Interviewer: The target is a nicotinamide-nucleotide amidohydrolase family protein from an Actinomycetes bacterium: MSNALFEQLLTDLEAHHYKLAIAESLTGGLLSSNFVSVTGASSVYLGSVIAYQDSVKQNLLGVSSQLLEQKGAVSSEVAIAMAAGATSLFSRETDTPAERIVALATTGMASPADESAASGGSEAKPAGLVFVAVQLPGREAQCLQLNLAGGRNQVREAAAEAAAYLLQSELQKID

The starting design is a 69-residue minibinder: MSELEKAFELLSKALKPDVPEEEFKKNLKKYLKEIEDPYTLKAVAYVYGKNRGISEEEIEEMIEEALSQ

Predicted complex (target, then binder):
């Protein structure tokens, strides 16, 4: 992972007076770890929730049980809801207004071994299917859908990188 | 949907991740030429190129080729 990308993102967020909150599933802290690896990250980065179970998505991030049942955890709708939940959680838990918080979210299928095709009527969600979302204050959430190759950790790494590029793209639009 | 979202959604459906590397590179190059926004082009190239283990030098060559059209 390129440290320069995450360094530039933190610089850009700080220049816009934003804070950063993250909700991770498949990336398991990898996206957050990349931000934390940059000296000075604490001036921007508030924290993360690693919502690896659906109950954590529901109870900590406020993702509705209905949405999880209808779309499954690996969906654009859930990725967007996770990002919104991260904004809400960290706004409540810090002295940071929601209009100053940028949120990232990741959800996806890192490998076939951990996933079930047993959702009723629904298509199986294949390994490599990933959604990454960003929510800037006052703007419509954006979400990327990816179909990635490789083993579990190659998928996790590419998901984290895609989330970083999505954030960078959205920050450049507000200049 | 933004151009970035549209490009990634299209590629998620059209770019087969499990084909041999040379076929993957050929297909990636083809899709990069269809992307008008230079930033979107770079993001797609890096995410998918690095995911398949393509060297950064070769990814940069793909970007330069696509931008030169």
């Amino acid at each position: 992972m390129s440290n320069a990308l995450f360094e530039q993102l933190l610089t850009d967020l700080e220049a816009h007076h934003y804070k950063l909150a993250i909700a991770e599933s498949l990336t398991g802290g990898l996206l957050s770890s990349n931000f934390v690896s940059v000296t000075g990250a604490s001036s921007v980065y508030l924290g993360s929730v690693i919502a690896y179970q659906d109950s954590v998505k529901q109870n900590l991030l406020g993702v509705s049980s209905q949405l999880l049942e209808q779309k499954g955890a690996v969906s654009s709708e859930v990725a967007i809801a996770m990002a919104a939940g991260a904004t809400s959680l960290f706004s409540r838990e810090t002295d940071t207004p929601a209009e100053r918080i940028v949120a990232l979210a990741t959800t996806g299928m890192a490998s076939p071994a951990d996933e079930s095709a047993a959702s009723g009527g629904s298509e199986a969600k294949p390994a490599g299917l990933v959604f990454v979302a960003v929510q800037l204050p006052g703007r419509e959430a954006q979400c990327l859908q990816l179909n990635l190759a490789g083993g579990r950790n190659q998928v996790r790494e590419a998901a984290a990188e895609a989330a970083a590029y999505l954030l960078q793209s959205e920050l450049q639009k507000i200049d | 949907m933004s151009e970035l979202e549209k490009a990634f959604e299209l590629l998620s459906k059209a770019l087969k991740p499990d084909v041999p590397e040379e076929e993957f590179k050929k297909n990636l190059k083809k899709y990069l030429k269809e992307i008008e926004d230079p930033y979107t082009l770079k993001a797609v190239a890096y995410v998918y190129g690095k995911n398949r283990g393509i060297s950064e030098e070769e990814i940069e060559e793909m970007i330069e080729e696509a931008l030169s059209q």

Where do they meet?

Designer: The binder's first and third helices cover a target strand, Gln142 to Leu148, and a target helix bearing Glu161, Tyr165 and Gln168. Every three-digit position belongs to the target. All structures and binding outcomes here are computed predictions, not measurements.

Interviewer: What does Lys42→Arg do in the binder's third helix?

Designer: Lys42 has no lasting contact with the target. Predicted affinity is essentially unchanged, so the starting design remains the current lead. Arginine keeps the positive charge and likewise finds no partner.

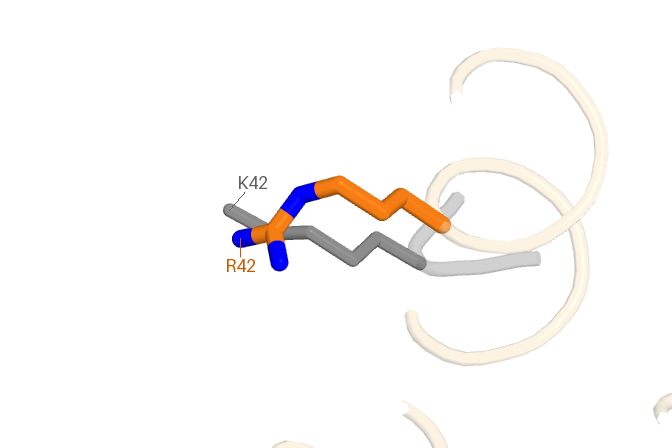
Lys42→Arg, with the old side chain gray and the new one orange; target residues, blue in close-ups, are too distant to appear. In every panel, a dashed line is a polar contact in that particular model; only those that persist from model to model count as bonds in the text.

Interviewer: And Tyr39→Ile, in the same helix?

Designer: Tyr39 hydrogen-bonds to the target's Gln168 and rests against it, Ser169 and Gln172. Predicted affinity decreases sharply, so tyrosine stays. Isoleucine touches only Gln172; its short, branched side chain probably covers this surface poorly.

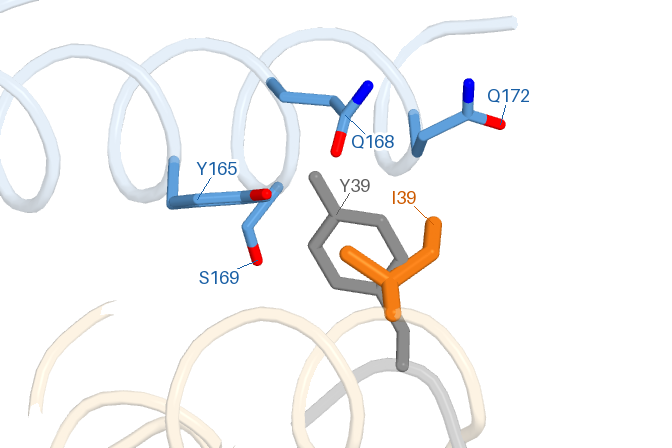
Tyr39→Ile with target Tyr165, Gln168, Ser169 and Gln172.

Interviewer: What about Ser12→Leu, Pro17→Lys, Val47→Phe and Tyr48→His together?

Designer: Ser12, in the first helix, hydrogen-bonds to target Gln145 and Asn147, and the loop residue Pro17 lies along Asn147 to Ala149. In the third helix, Val47 meets Ala162 and Tyr165, while Tyr48 touches Leu148 and bonds to Asn147's backbone. The mutant underperforms badly in silico and is dropped. It has no reliable modelled placement, so contacts cannot explain why.

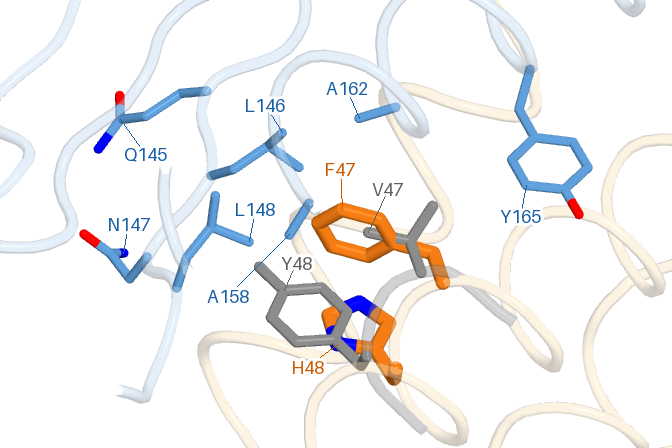
Val47→Phe and Tyr48→His with target Gln145 to Leu148, Ala158, Ala162 and Tyr165.

Interviewer: How do Pro17→Ala, Tyr39→Phe, Asn51→Gln and Arg52→Ile fare?

Designer: Pro17 and Tyr39 sit as described. In the third helix, Asn51 bonds to target Ala149's backbone and touches Leu148 and Ala158; Arg52 touches Ala149. Predicted affinity is much lower, and none is kept. Gln51 retains its bond, but Phe39 lacks the hydroxyl for bonding to Gln168, Ala17 reaches only Ala149, and Ile52 loses contact. These losses may add up.

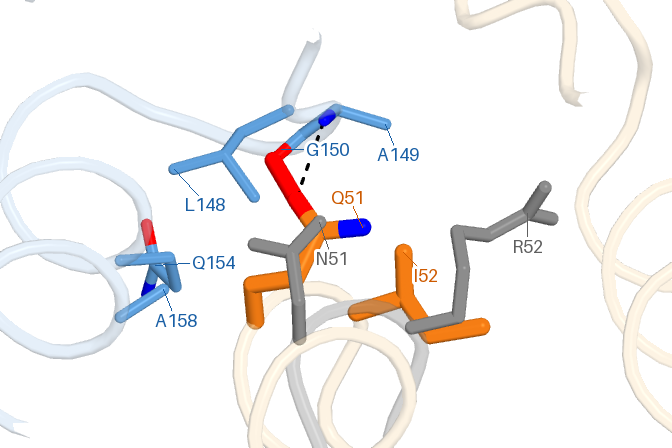
Asn51→Gln and Arg52→Ile with target Leu148, Ala149, Gly150, Gln154 and Ala158.

Interviewer: What happens with Thr40→Ala?

Designer: Thr40, in the third helix, makes no persistent target contact. Predicted affinity increases, and this mutant becomes the current lead. Alanine makes none either, so contacts don't explain the gain. Its greater preference for helices may steady the binder.

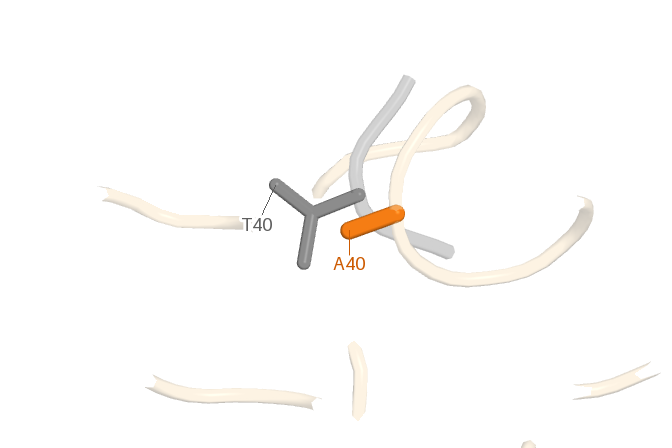
Thr40→Ala, with no target residue near enough to draw.

Interviewer: With Ala40 in place, what about Tyr39→Leu?

Designer: Tyr39 now bonds to both Gln168 and the backbone of Tyr165 on the target. Predicted affinity decreases, and tyrosine stays. Leucine lies against Gln168 and Ser169 without those bonds, while binder Ser12 and Pro17 lose some strand contacts. In this setting, its packing apparently fails to compensate.

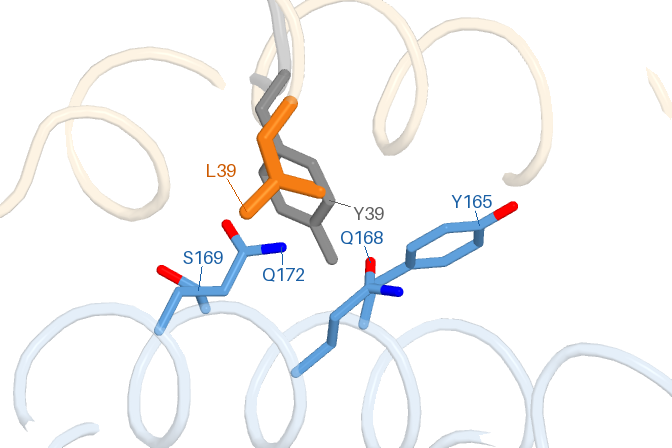
Tyr39→Leu with target Tyr165, Gln168, Ser169 and Gln172.

Interviewer: And Ser2→Asp, Ser12→Gln, Asn51→Leu and Arg52→Glu?

Designer: Ser2, at the binder's tip, grazes target Gln142 and Lys173. Ser12 lies along the strand, Asn51 bonds to the backbones of Ala149 and Gln154, and Arg52 touches Ala149. This mutant underperforms in silico and is set aside. Asp2 forms a salt bridge with Lys173 but sits near the similarly charged Glu170, and Gln12 bonds to Asn147's backbone. Leu51 packs more broadly without hydrogen bonds, Glu52 disengages, and Tyr39 loses its bonds. The polar losses may outweigh the gains.

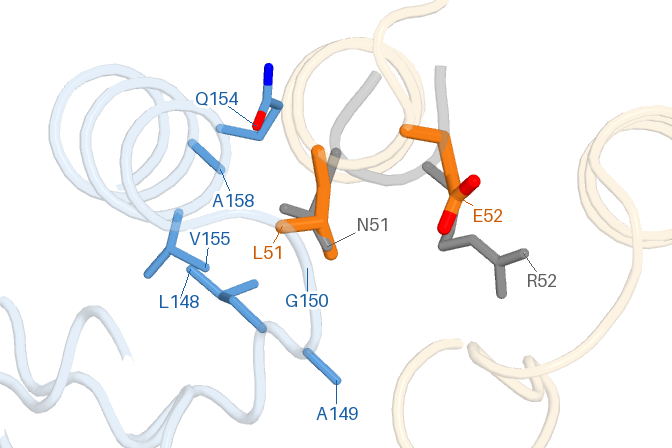
Asn51→Leu and Arg52→Glu with target Leu148 to Gly150, Gln154, Val155 and Ala158.

Interviewer: What does Glu5→Gln do in the first helix?

Designer: Glu5 rests on target Leu144. Predicted affinity holds level, and the current lead stands. Glutamine only brushes Gln142 to Leu144, and the charge here seems to matter little.

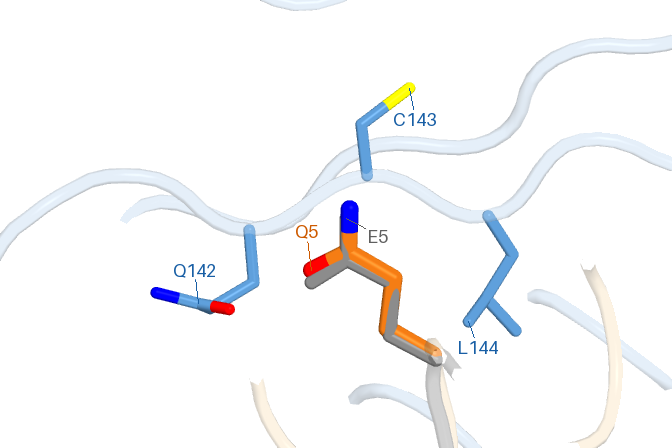
Glu5→Gln with target Gln142, Cys143 and Leu144.

Interviewer: How about Tyr48→Ile?

Designer: Tyr48 lies on target Leu148 and bonds to Asn147's backbone. Predicted affinity is far lower, so tyrosine remains. Isoleucine scarcely reaches Leu148, and binder Ser12 loses its hold on the strand too. Tyrosine's length and hydroxyl probably anchor this region.

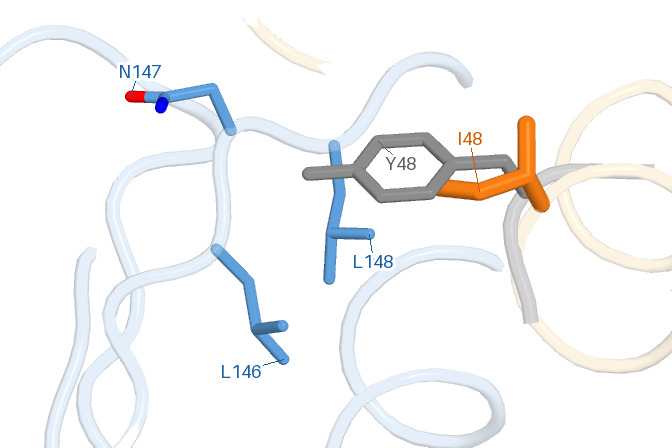
Tyr48→Ile with target Leu146, Asn147 and Leu148.

Interviewer: And Glu3→Pro?

Designer: Glu3, at the start of the first helix, has no regular target partner. Predicted affinity is about the same, and the mutation is not kept. Proline also stays clear of the target, and helices often tolerate it in their first turn.

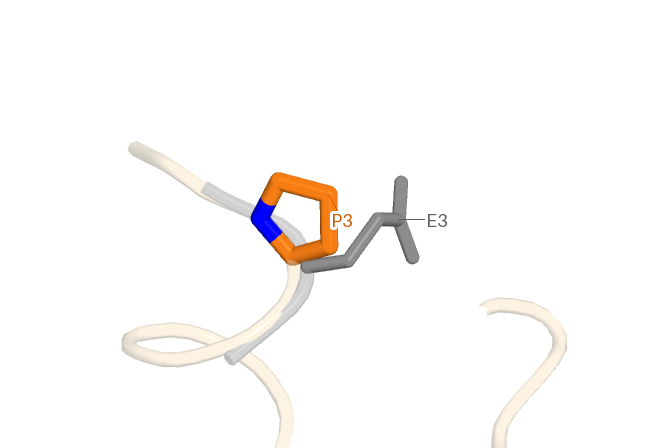
Glu3→Pro, with no target residue near enough to draw.

Interviewer: What comes of Glu5→Gln, Ser12→Asn, Lys16→Pro and Tyr39→Leu together?

Designer: Glu5 touches target Leu144, Ser12 runs along Gln145 to Asn147, the loop residue Lys16 has no stable contact, and Tyr39 bonds to Tyr165 and Gln168. The mutant outperforms the current lead in silico and replaces it, carrying all four mutations forward.

Gln5 still touches Leu144, and Asn12 bonds to Gln145's backbone, a natural partner for an amide. Pro16 remains off the target but may stiffen the loop. Leu39 covers Gln168, Ser169 and Gln172, and binder Leu4 gains contact with Ser169. Alone, Gln5 is neutral and Leu39 unfavorable, so the gain plausibly involves Asn12, Pro16 or the combination.

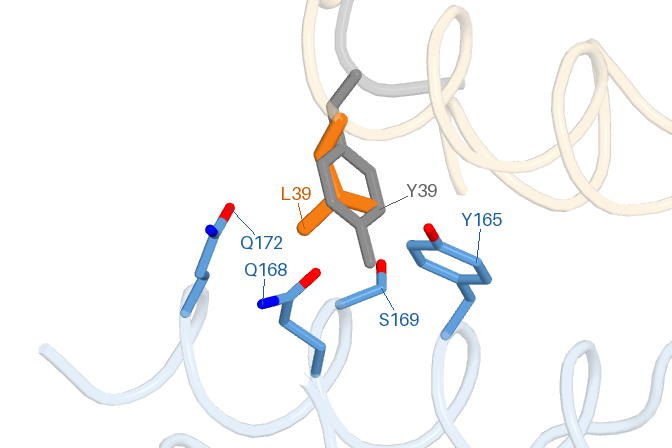
Tyr39→Leu with target Tyr165, Gln168, Ser169 and Gln172.

Interviewer: What about Lys50→Arg in the third helix?

Designer: Lys50 lies against target Glu161 and forms a salt bridge with it. Predicted affinity barely moves, so lysine stays. Arginine preserves the bridge, suggesting that either positive side chain serves.

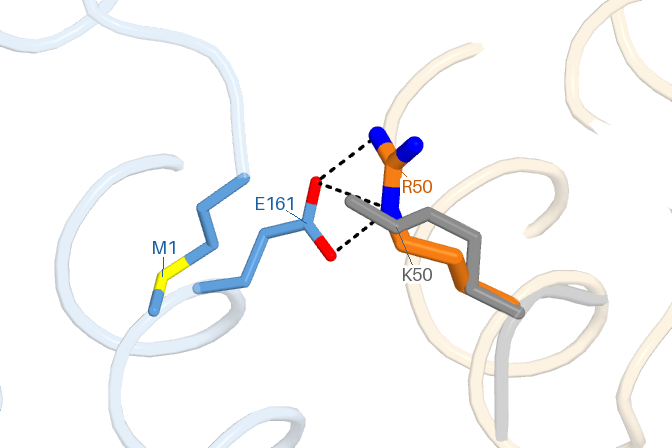
Lys50→Arg with target Met1 and Glu161.

Interviewer: And Gln5→Tyr, Leu39→Ser, Ala43→Trp and Asn51→Leu?

Designer: Gln5 meets target Leu144, Leu39 covers the Gln168 patch, Ala43 sits against Tyr165, and Asn51 bonds to Ala149. Predicted affinity decreases steeply, and the mutant is discarded. No dependable arrangement of the complex emerges. Tryptophan might crowd Tyr165, but its effect cannot be separated from the others.

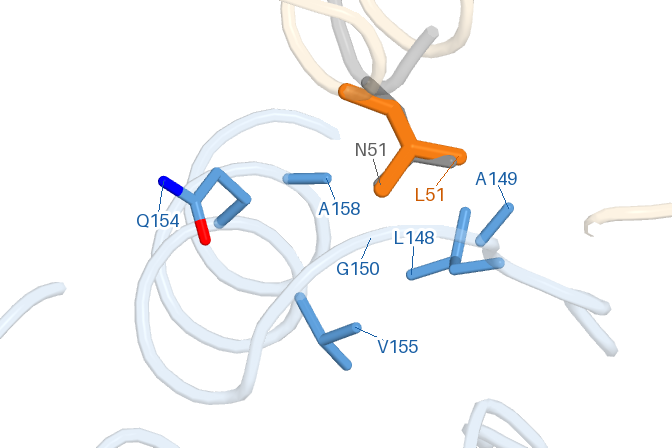
Asn51→Leu with target Leu148 to Gly150, Gln154, Val155 and Ala158.

Interviewer: How do Tyr46→Val, Val47→Leu, Asn51→Trp and Arg52→His fare, all in the third helix?

Designer: Tyr46 and Val47 both touch target Tyr165, with Val47 also meeting Glu161 and Ala162. Asn51 bonds to Ala149, which Arg52 skims. The mutant underperforms by a wide margin in silico, leaving the current lead in place. The binder shifts: Val46 and Leu47 are off Tyr165, His52 has no partner, and Trp51 bonds to Glu157 instead. Binder Asn12 also loses its strand bond. Added bulk at 47 and 51, with a ring missing at 46, may spoil the fit.

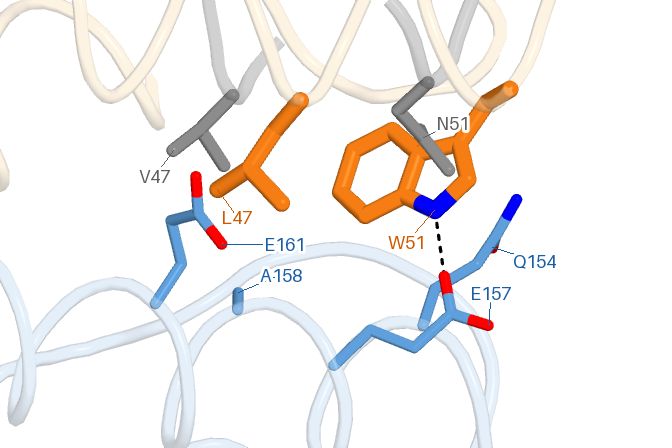
Asn51→Trp and Val47→Leu, the old binder overlaid on the new pose, with target Gln154, Glu157, Ala158 and Glu161.

Interviewer: What does Lys42→Arg do in the current lead?

Designer: Here Lys42 just grazes target Tyr165. Predicted affinity is effectively unchanged, and lysine is retained. Arginine settles against the ring, but that contact appears to add little.

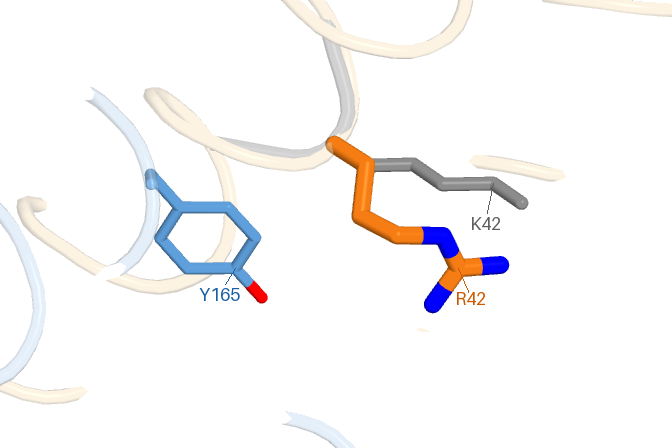
Lys42→Arg with target Tyr165.

Interviewer: Which design comes out best overall?

Designer: The one carrying Glu5→Gln, Ser12→Asn, Lys16→Pro, Tyr39→Leu and Thr40→Ala. Its interface is confidently modelled, and its predicted affinity is far higher than the starting design's: MSELQKAFELLNKALPPDVPEEEFKKNLKKYLKEIEDPLALKAVAYVYGKNRGISEEEIEEMIEEALSQ

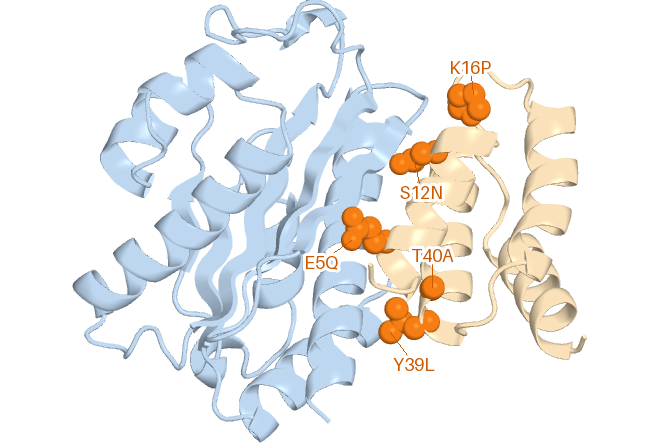
The final complex, target pale blue and binder pale orange, with side chains that differ from the start as orange spheres.

Interviewer: What does this target want from a binder?

Designer: Along the target strand and adjoining loop, the predictions favor hydrophobic packing combined with hydrogen bonds to the backbone. Binder Leu4 and Phe8 cover the Leu144 region, while Asn12, Tyr48 and Asn51 bond to Gln145, Asn147 and Ala149. Of these, Tyr48 has the clearest support, from a single mutation.

Against the target helix, they favor compact Ala43 and Val47 and aromatic Tyr46 around Tyr165, with lysine or arginine at 50 facing Glu161. Position 39 depends on context: tyrosine beats leucine in a direct swap, yet leucine belongs to the best combination. Off the interface, alanine is favored over threonine at 40.

The predictions argue against isoleucine at 39 or 48. They also disfavor larger side chains at 43, 47 and 51, though that evidence comes only from mutants with several changes.